Q: What is the starting design, and how does it sit on its target?

A: It is a 125-residue nanobody paired with a coil-containing protein, possibly just one domain of it. The prediction finds no reliable way for the two to sit together. Every structure and outcome here is computed, and none of these binders has been made or assayed.

Target: MSEVEKKREKLIGSIEKLTIALDEAKEEYKAFCQENPYEAPKQPTIHELRMMREKLGESKNEEHDKANKAAARRVERNKTIADAKGE

Starting nanobody: QVQLVETGGGLVQAGGSLRLSCAASGRTISTYRMAWFRQAPGTEREFVALIYLLGTTKYADSVKGRFVISRDNDKNMAYLQMNSLKSEDTAIYYCGAVELLSGSYYLGPSEYAYWGQGTQVTVSS

Numbering runs sequentially along each chain, not by an antibody scheme.

Q: What does L100V+Y106F do in the binder's CDR3 loop?

A: Predicted affinity stays about the same. One side chain shrinks and the other loses a hydroxyl, but the binding position remains uncertain. The starting design stays as the parent sequence, the one that each new design is built on and compared with.

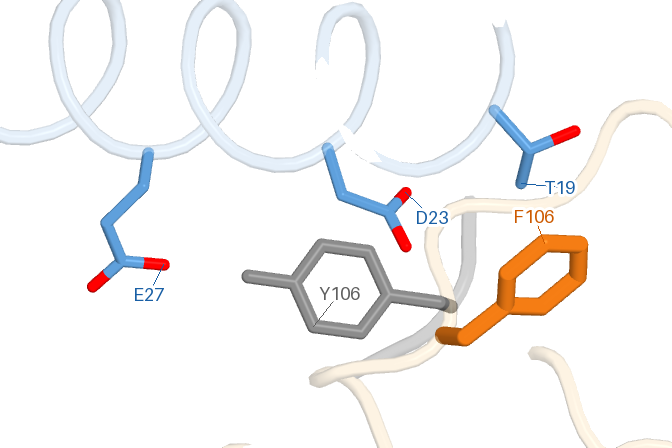
Y106F near target Thr19, Asp23 and Glu27, with the old side chain gray, the new one orange and target residues blue, as in all close-ups. Only one of the repeated predictions is pictured each time, with dashes for its possible hydrogen bonds; only those that persist from model to model count as bonds in the text.

Q: And Y106T+L107V, in the same loop?

A: The calculation has no real preference. Both side chains become smaller and beta-branched, the binder still finds no settled position, and neither mutation is kept.

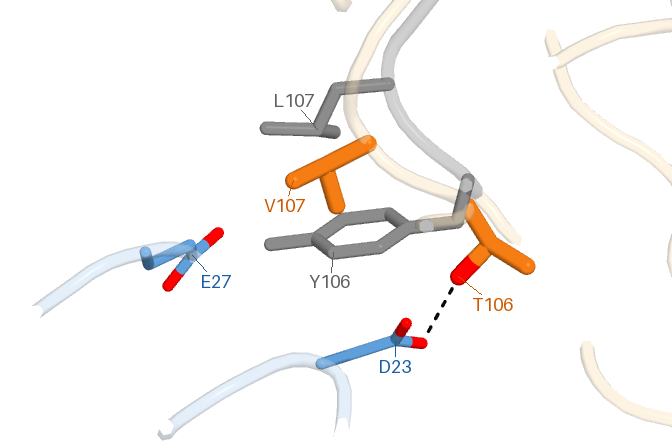
Y106T+L107V near target Asp23 and Glu27.

Q: What about Y52S, in CDR2?

A: It underperforms in silico. Serine keeps a hydroxyl but gives up the ring. Without a trustworthy complex, no particular contact can be blamed.

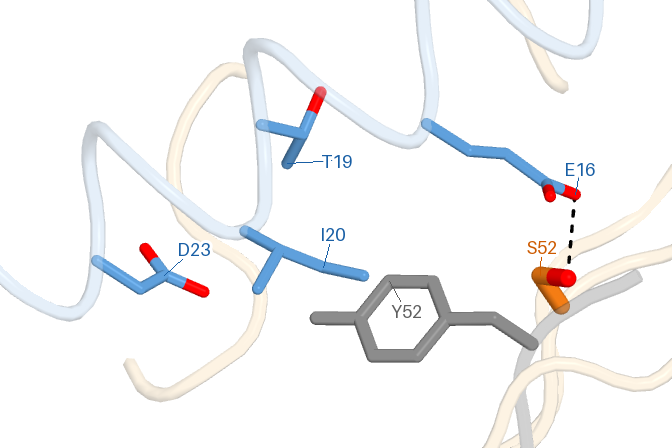
Y52S near target Glu16, Thr19, Ile20 and Asp23.

Q: How does Y105K fare in CDR3?

A: Predicted affinity hardly moves, so the binder keeps Tyr105. With neither version reliably placed, this says little about what the position needs.

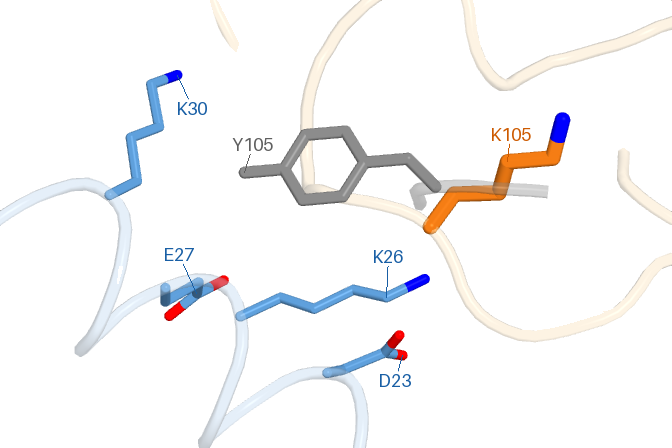
Y105K near target Asp23, Lys26, Glu27 and Lys30.

Q: What follows from Y52N+L107H?

A: This is expected to be a weaker binder. Both replacements are more polar, but the placement is still unresolved and their effects cannot be separated.

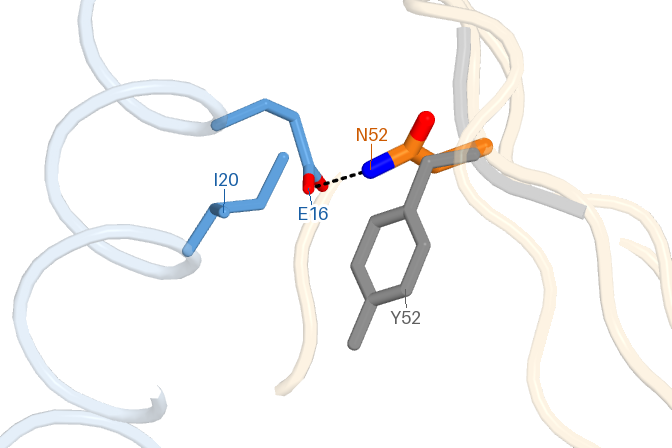
Y52N near target Glu16 and Ile20, with the old binder overlaid on the new pose.

Q: What does R33Y do in CDR1?

A: Predicted affinity rises, and this becomes the parent sequence. The binder now has a well-defined position, with Tyr33 resting against target Thr19 and hydrogen bonding to it. A ring with a hydroxyl probably suits threonine's small, partly polar surface better than a long, charged arginine.

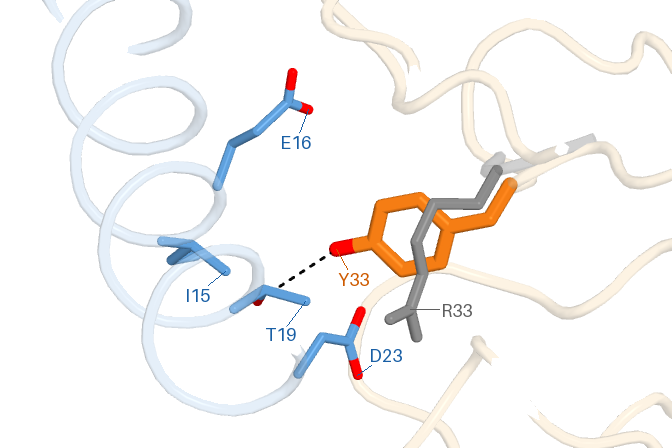
R33Y near target Ile15, Glu16, Thr19 and Asp23.

Q: And Y52R+L107K?

A: The calculation disfavors it. In the parent sequence, Tyr52 lies against target Glu16, Thr19 and Ile20 and hydrogen bonds to Asp23, while binder Leu107 touches target Asp23 and Glu27. Positive charges might seem to suit these acidic neighbors, yet the placement becomes uncertain again, suggesting that fit matters more than charge alone.

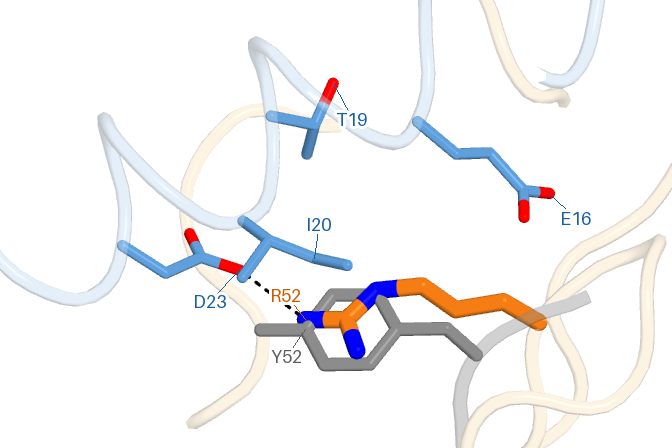
Y52R near target Glu16, Thr19, Ile20 and Asp23.

Q: What happens with L100F, in CDR3?

A: It outperforms in silico and is carried forward. Leucine touches only target Ile15, whereas phenylalanine reaches Ile12 as well. Covering more of this hydrophobic patch plausibly outweighs the contact that binder Tyr52 loses with target Thr19.

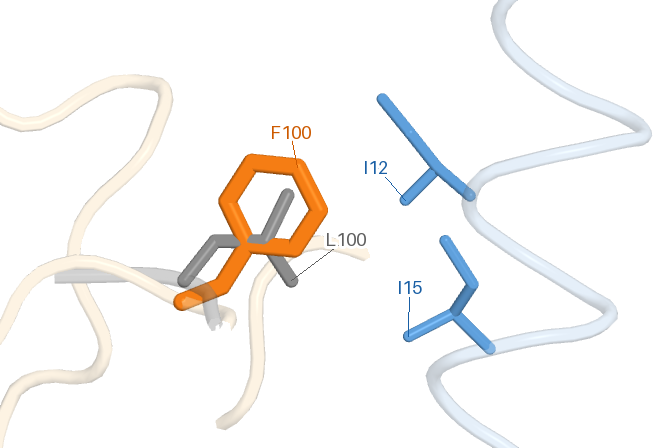
L100F near target Ile12 and Ile15.

Q: How about T56I, in CDR2?

A: Predicted affinity falls, so the binder keeps Thr56. Both side chains sit against target Ile20, and the contacts do not explain the drop.

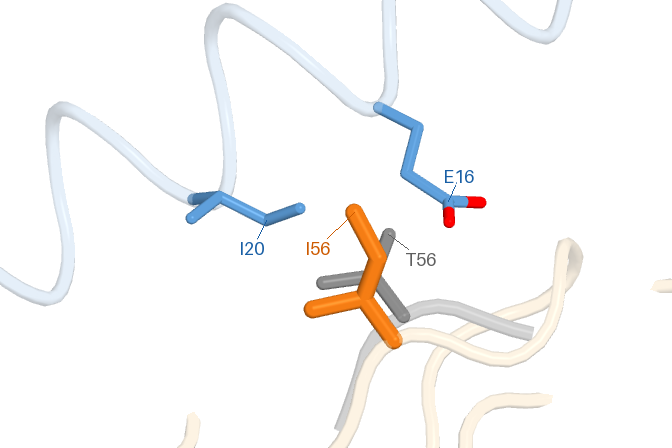
T56I near target Glu16 and Ile20.

Q: What does L54F+G108D give?

A: An expected stronger binder, and the new parent sequence. In CDR2, Phe54 keeps leucine's contacts with target Ile12 and Glu16, including a backbone hydrogen bond to Glu16, and adds Gly13. Having no side chain, glycine leaves room for a flat ring. Position 108, in CDR3, makes no lasting contact before or after.

Elsewhere, binder Leu53 shifts from target Ile12 to Glu16, binder Lys58 moves its salt bridge from Glu24 to Glu27, and binder Tyr105 loses a hydrogen bond to Glu27. Neither mutation can be credited alone.

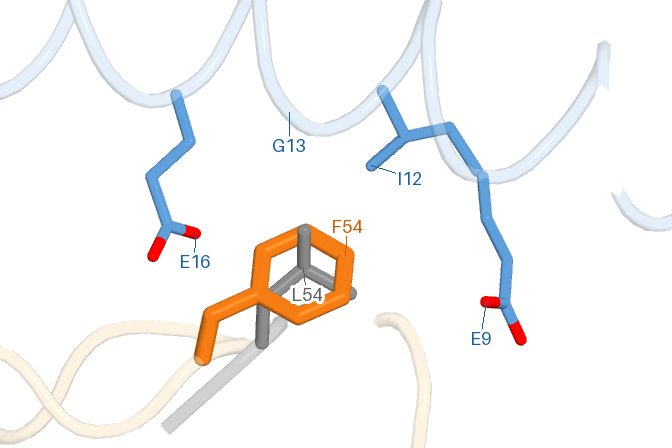
L54F near target Glu9, Ile12, Gly13 and Glu16.

Q: What is the effect of Y105R?

A: Predicted affinity falls sharply. Tyrosine spans target Asp23, Lys26, Glu27 and Lys30, while arginine touches only Lys26. Binder Ser104 and Tyr106 lose hydrogen bonds to target Lys26 and Asp23, and binder Lys58 comes away from Glu24. The ring appears to steady this part of the loop.

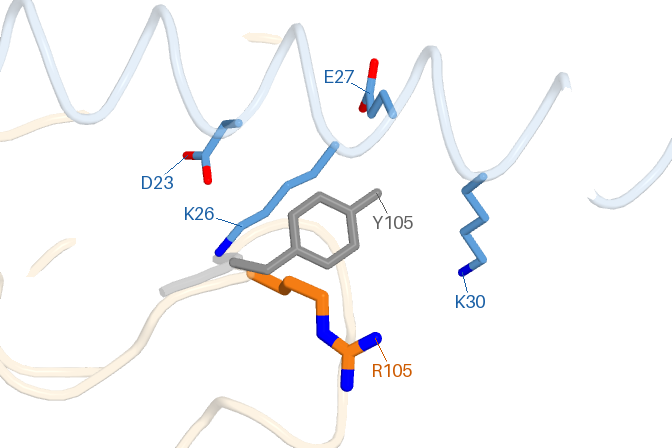
Y105R near target Asp23, Lys26, Glu27 and Lys30.

Q: And Y105F?

A: It performs about equally in silico, and the parent sequence stands. Phenylalanine covers the same four target residues, though binder Lys58 loses touch with target Glu24. The hydroxyl seems dispensable, with the ring lying on the carbon portions of these charged side chains.

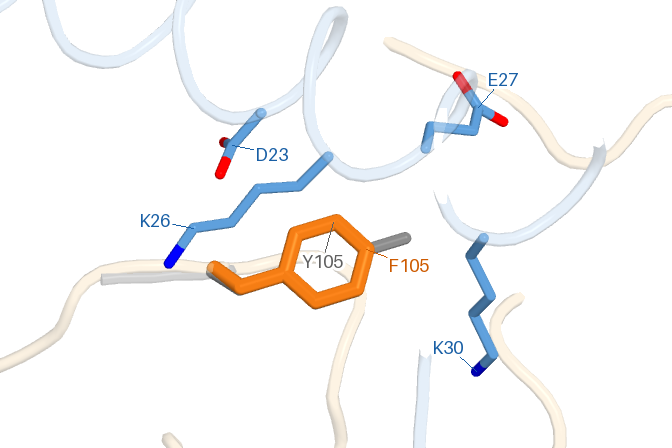
Y105F near target Asp23, Lys26, Glu27 and Lys30.

Q: What about T56S?

A: Predicted affinity is essentially unchanged, and Thr56 stays. Lacking threonine's methyl group, serine only grazes target Ile20, and binder Leu53 no longer rests against target Glu16. Neither contact seems to count for much.

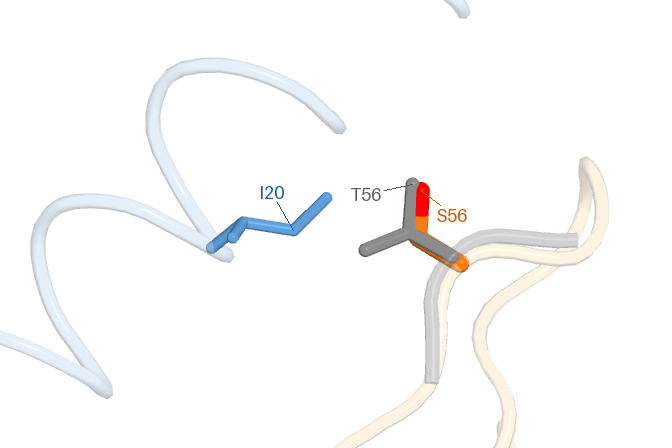
T56S near target Ile20.

Q: How does L53I+L101G turn out?

A: It is favored by the calculation, and both mutations enter the parent sequence. Ile53 keeps the backbone hydrogen bond to target Glu16 but no longer packs against it. In CDR3, Gly101 gives up leucine's contact with target Ile15. Meanwhile binder Phe54 reaches target Glu9. The loops may settle better, but the contacts explain the gain poorly and do not show which mutation is responsible.

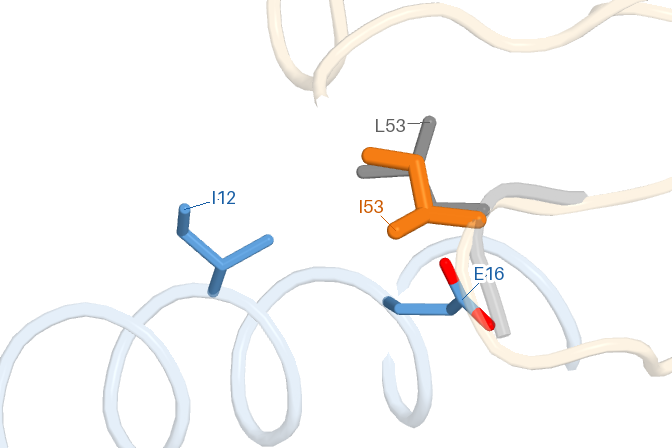
L53I near target Ile12 and Glu16.

Q: What comes of F54Y+Y105W?

A: A weaker binder is expected, so both are dropped. Tyr54 keeps phenylalanine's contacts except the one with target Glu9. Trp105 covers the same four target residues as tyrosine and adds a hydrogen bond to the backbone of Asp23, while binder Tyr33 gains one to target Thr19. Extra hydrogen bonds do not ensure a better prediction, and either mutation could carry the cost.

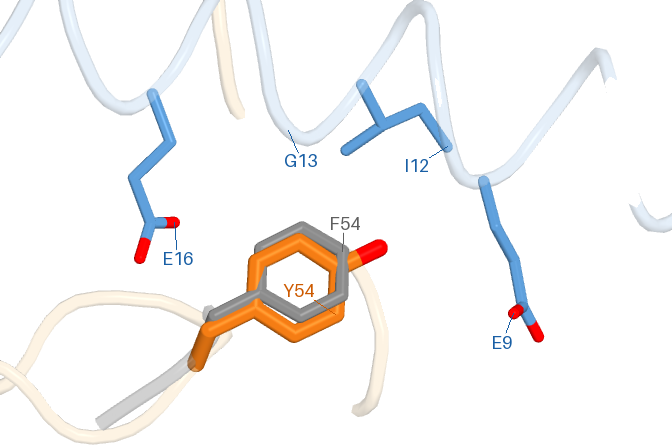
F54Y near target Glu9, Ile12, Gly13 and Glu16.

Q: And V98I+L107H, both in CDR3?

A: The pair underperforms in silico. Position 98 has no persistent target contact either way, and His107 loses leucine's contacts with target Asp23 and Glu27. Binder Lys58 gains a salt bridge to target Glu24, which apparently does not compensate.

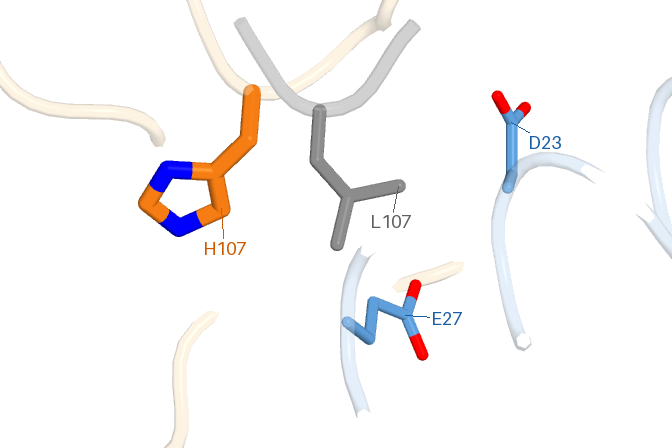
L107H, in the double mutant, near target Asp23 and Glu27.

Q: What does L107H do on its own?

A: Predicted affinity falls, so the binder keeps Leu107. Here histidine does touch target Asp23 and Glu27, and both it and binder Tyr105 hydrogen bond to Glu27. Binder Lys58, however, trades its salt bridge with Glu27 for one with Glu24. The contacts give no clear cause, but this mutation is enough to lower the prediction without V98I.

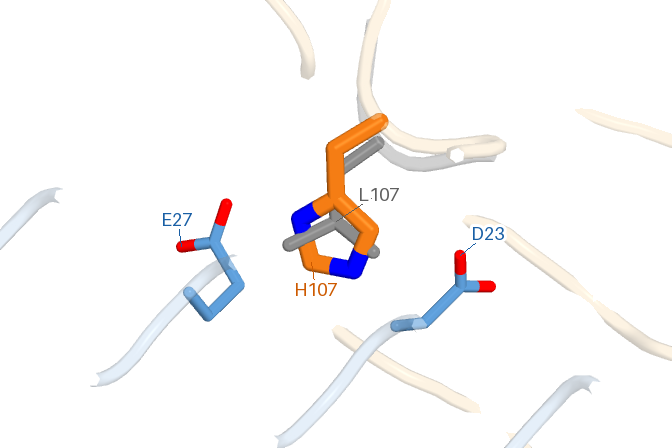
L107H alone near target Asp23 and Glu27.

Q: How does Y105E compare?

A: It is strongly disfavored by the calculation. Glutamate forms salt bridges with target Lys26 and Lys30 but gives up the ring's broad packing. Binder Tyr52 and Tyr106 lose their hydrogen bonds to target Asp23, and binder Lys58 switches its salt bridge from Glu27 to Asp23. Exposed charge pairs seem a poor substitute for the ring.

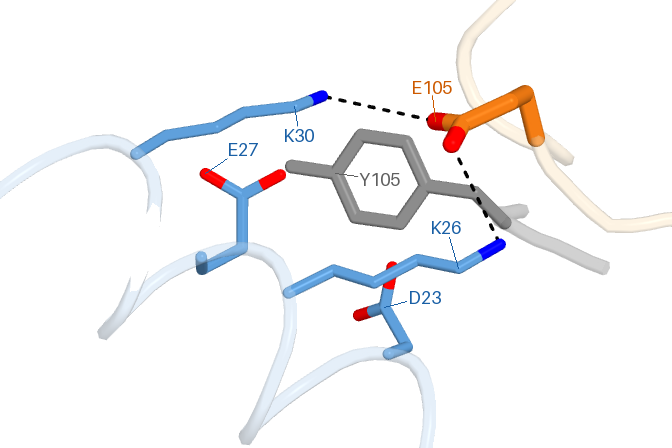
Y105E near target Asp23, Lys26, Glu27 and Lys30.

Q: And Y105L?

A: It is expected to be a far weaker binder. Leucine reaches target Asp23 and Lys26 but misses Glu27 and Lys30. Binder Ser104 and Tyr106 lose their backbone hydrogen bonds, and binder Phe54 leaves target Glu9. Hydrophobicity alone appears insufficient without a ring's breadth.

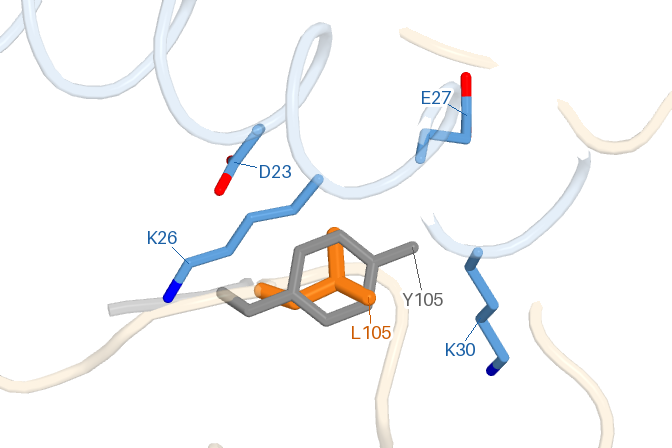
Y105L near target Asp23, Lys26, Glu27 and Lys30.

Q: Which design is best overall?

A: The one carrying R33Y+L53I+L54F+L100F+L101G+G108D. It far outperforms the start in silico, and its interface is predicted with confidence.

Final nanobody: QVQLVETGGGLVQAGGSLRLSCAASGRTISTYYMAWFRQAPGTEREFVALIYIFGTTKYADSVKGRFVISRDNDKNMAYLQMNSLKSEDTAIYYCGAVEFGSGSYYLDPSEYAYWGQGTQVTVSS

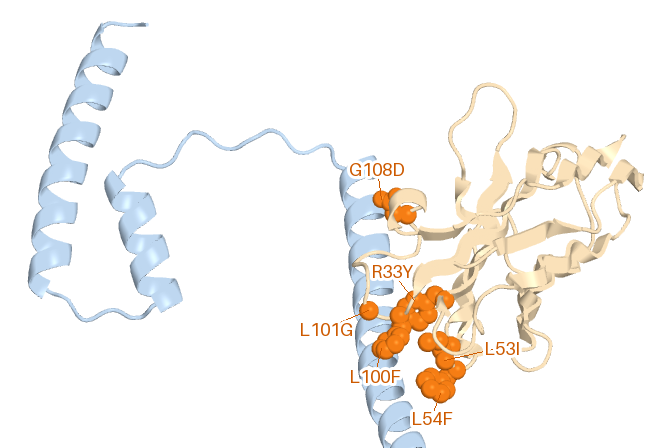
The whole final complex, with the target pale blue, the binder pale orange and side chains that differ from the start as orange spheres.

Q: What does this target want from a binder?

A: The predictions favor aromatic rings laid along its helical surface from Glu9 to Lys30. At one end, binder Phe54 covers target Glu9, Ile12, Gly13 and Glu16, and binder Phe100 covers Ile12 and Ile15. Binder Ile53 and Phe54 also make backbone hydrogen bonds to target Glu16.

In the middle, binder Tyr33 and Tyr106 meet target Thr19, while Tyr52 and Tyr106 hydrogen bond to target Asp23. Binder Tyr52 and Thr56 rest on target Ile20, with small threonine or serine preferred to isoleucine at 56.

At the other end, binder position 105 does best with tyrosine or phenylalanine across target Asp23, Lys26, Glu27 and Lys30. Around it, binder Ser104 hydrogen bonds to target Lys26, Leu107 lies on Asp23 and Glu27, and Lys58 pairs with Glu27.

The predictions argue against replacing Tyr52, putting histidine at 107, or putting arginine, glutamate or leucine at 105. Although the target surface is rich in charge, they favor keeping the rings over trading them for complementary charges.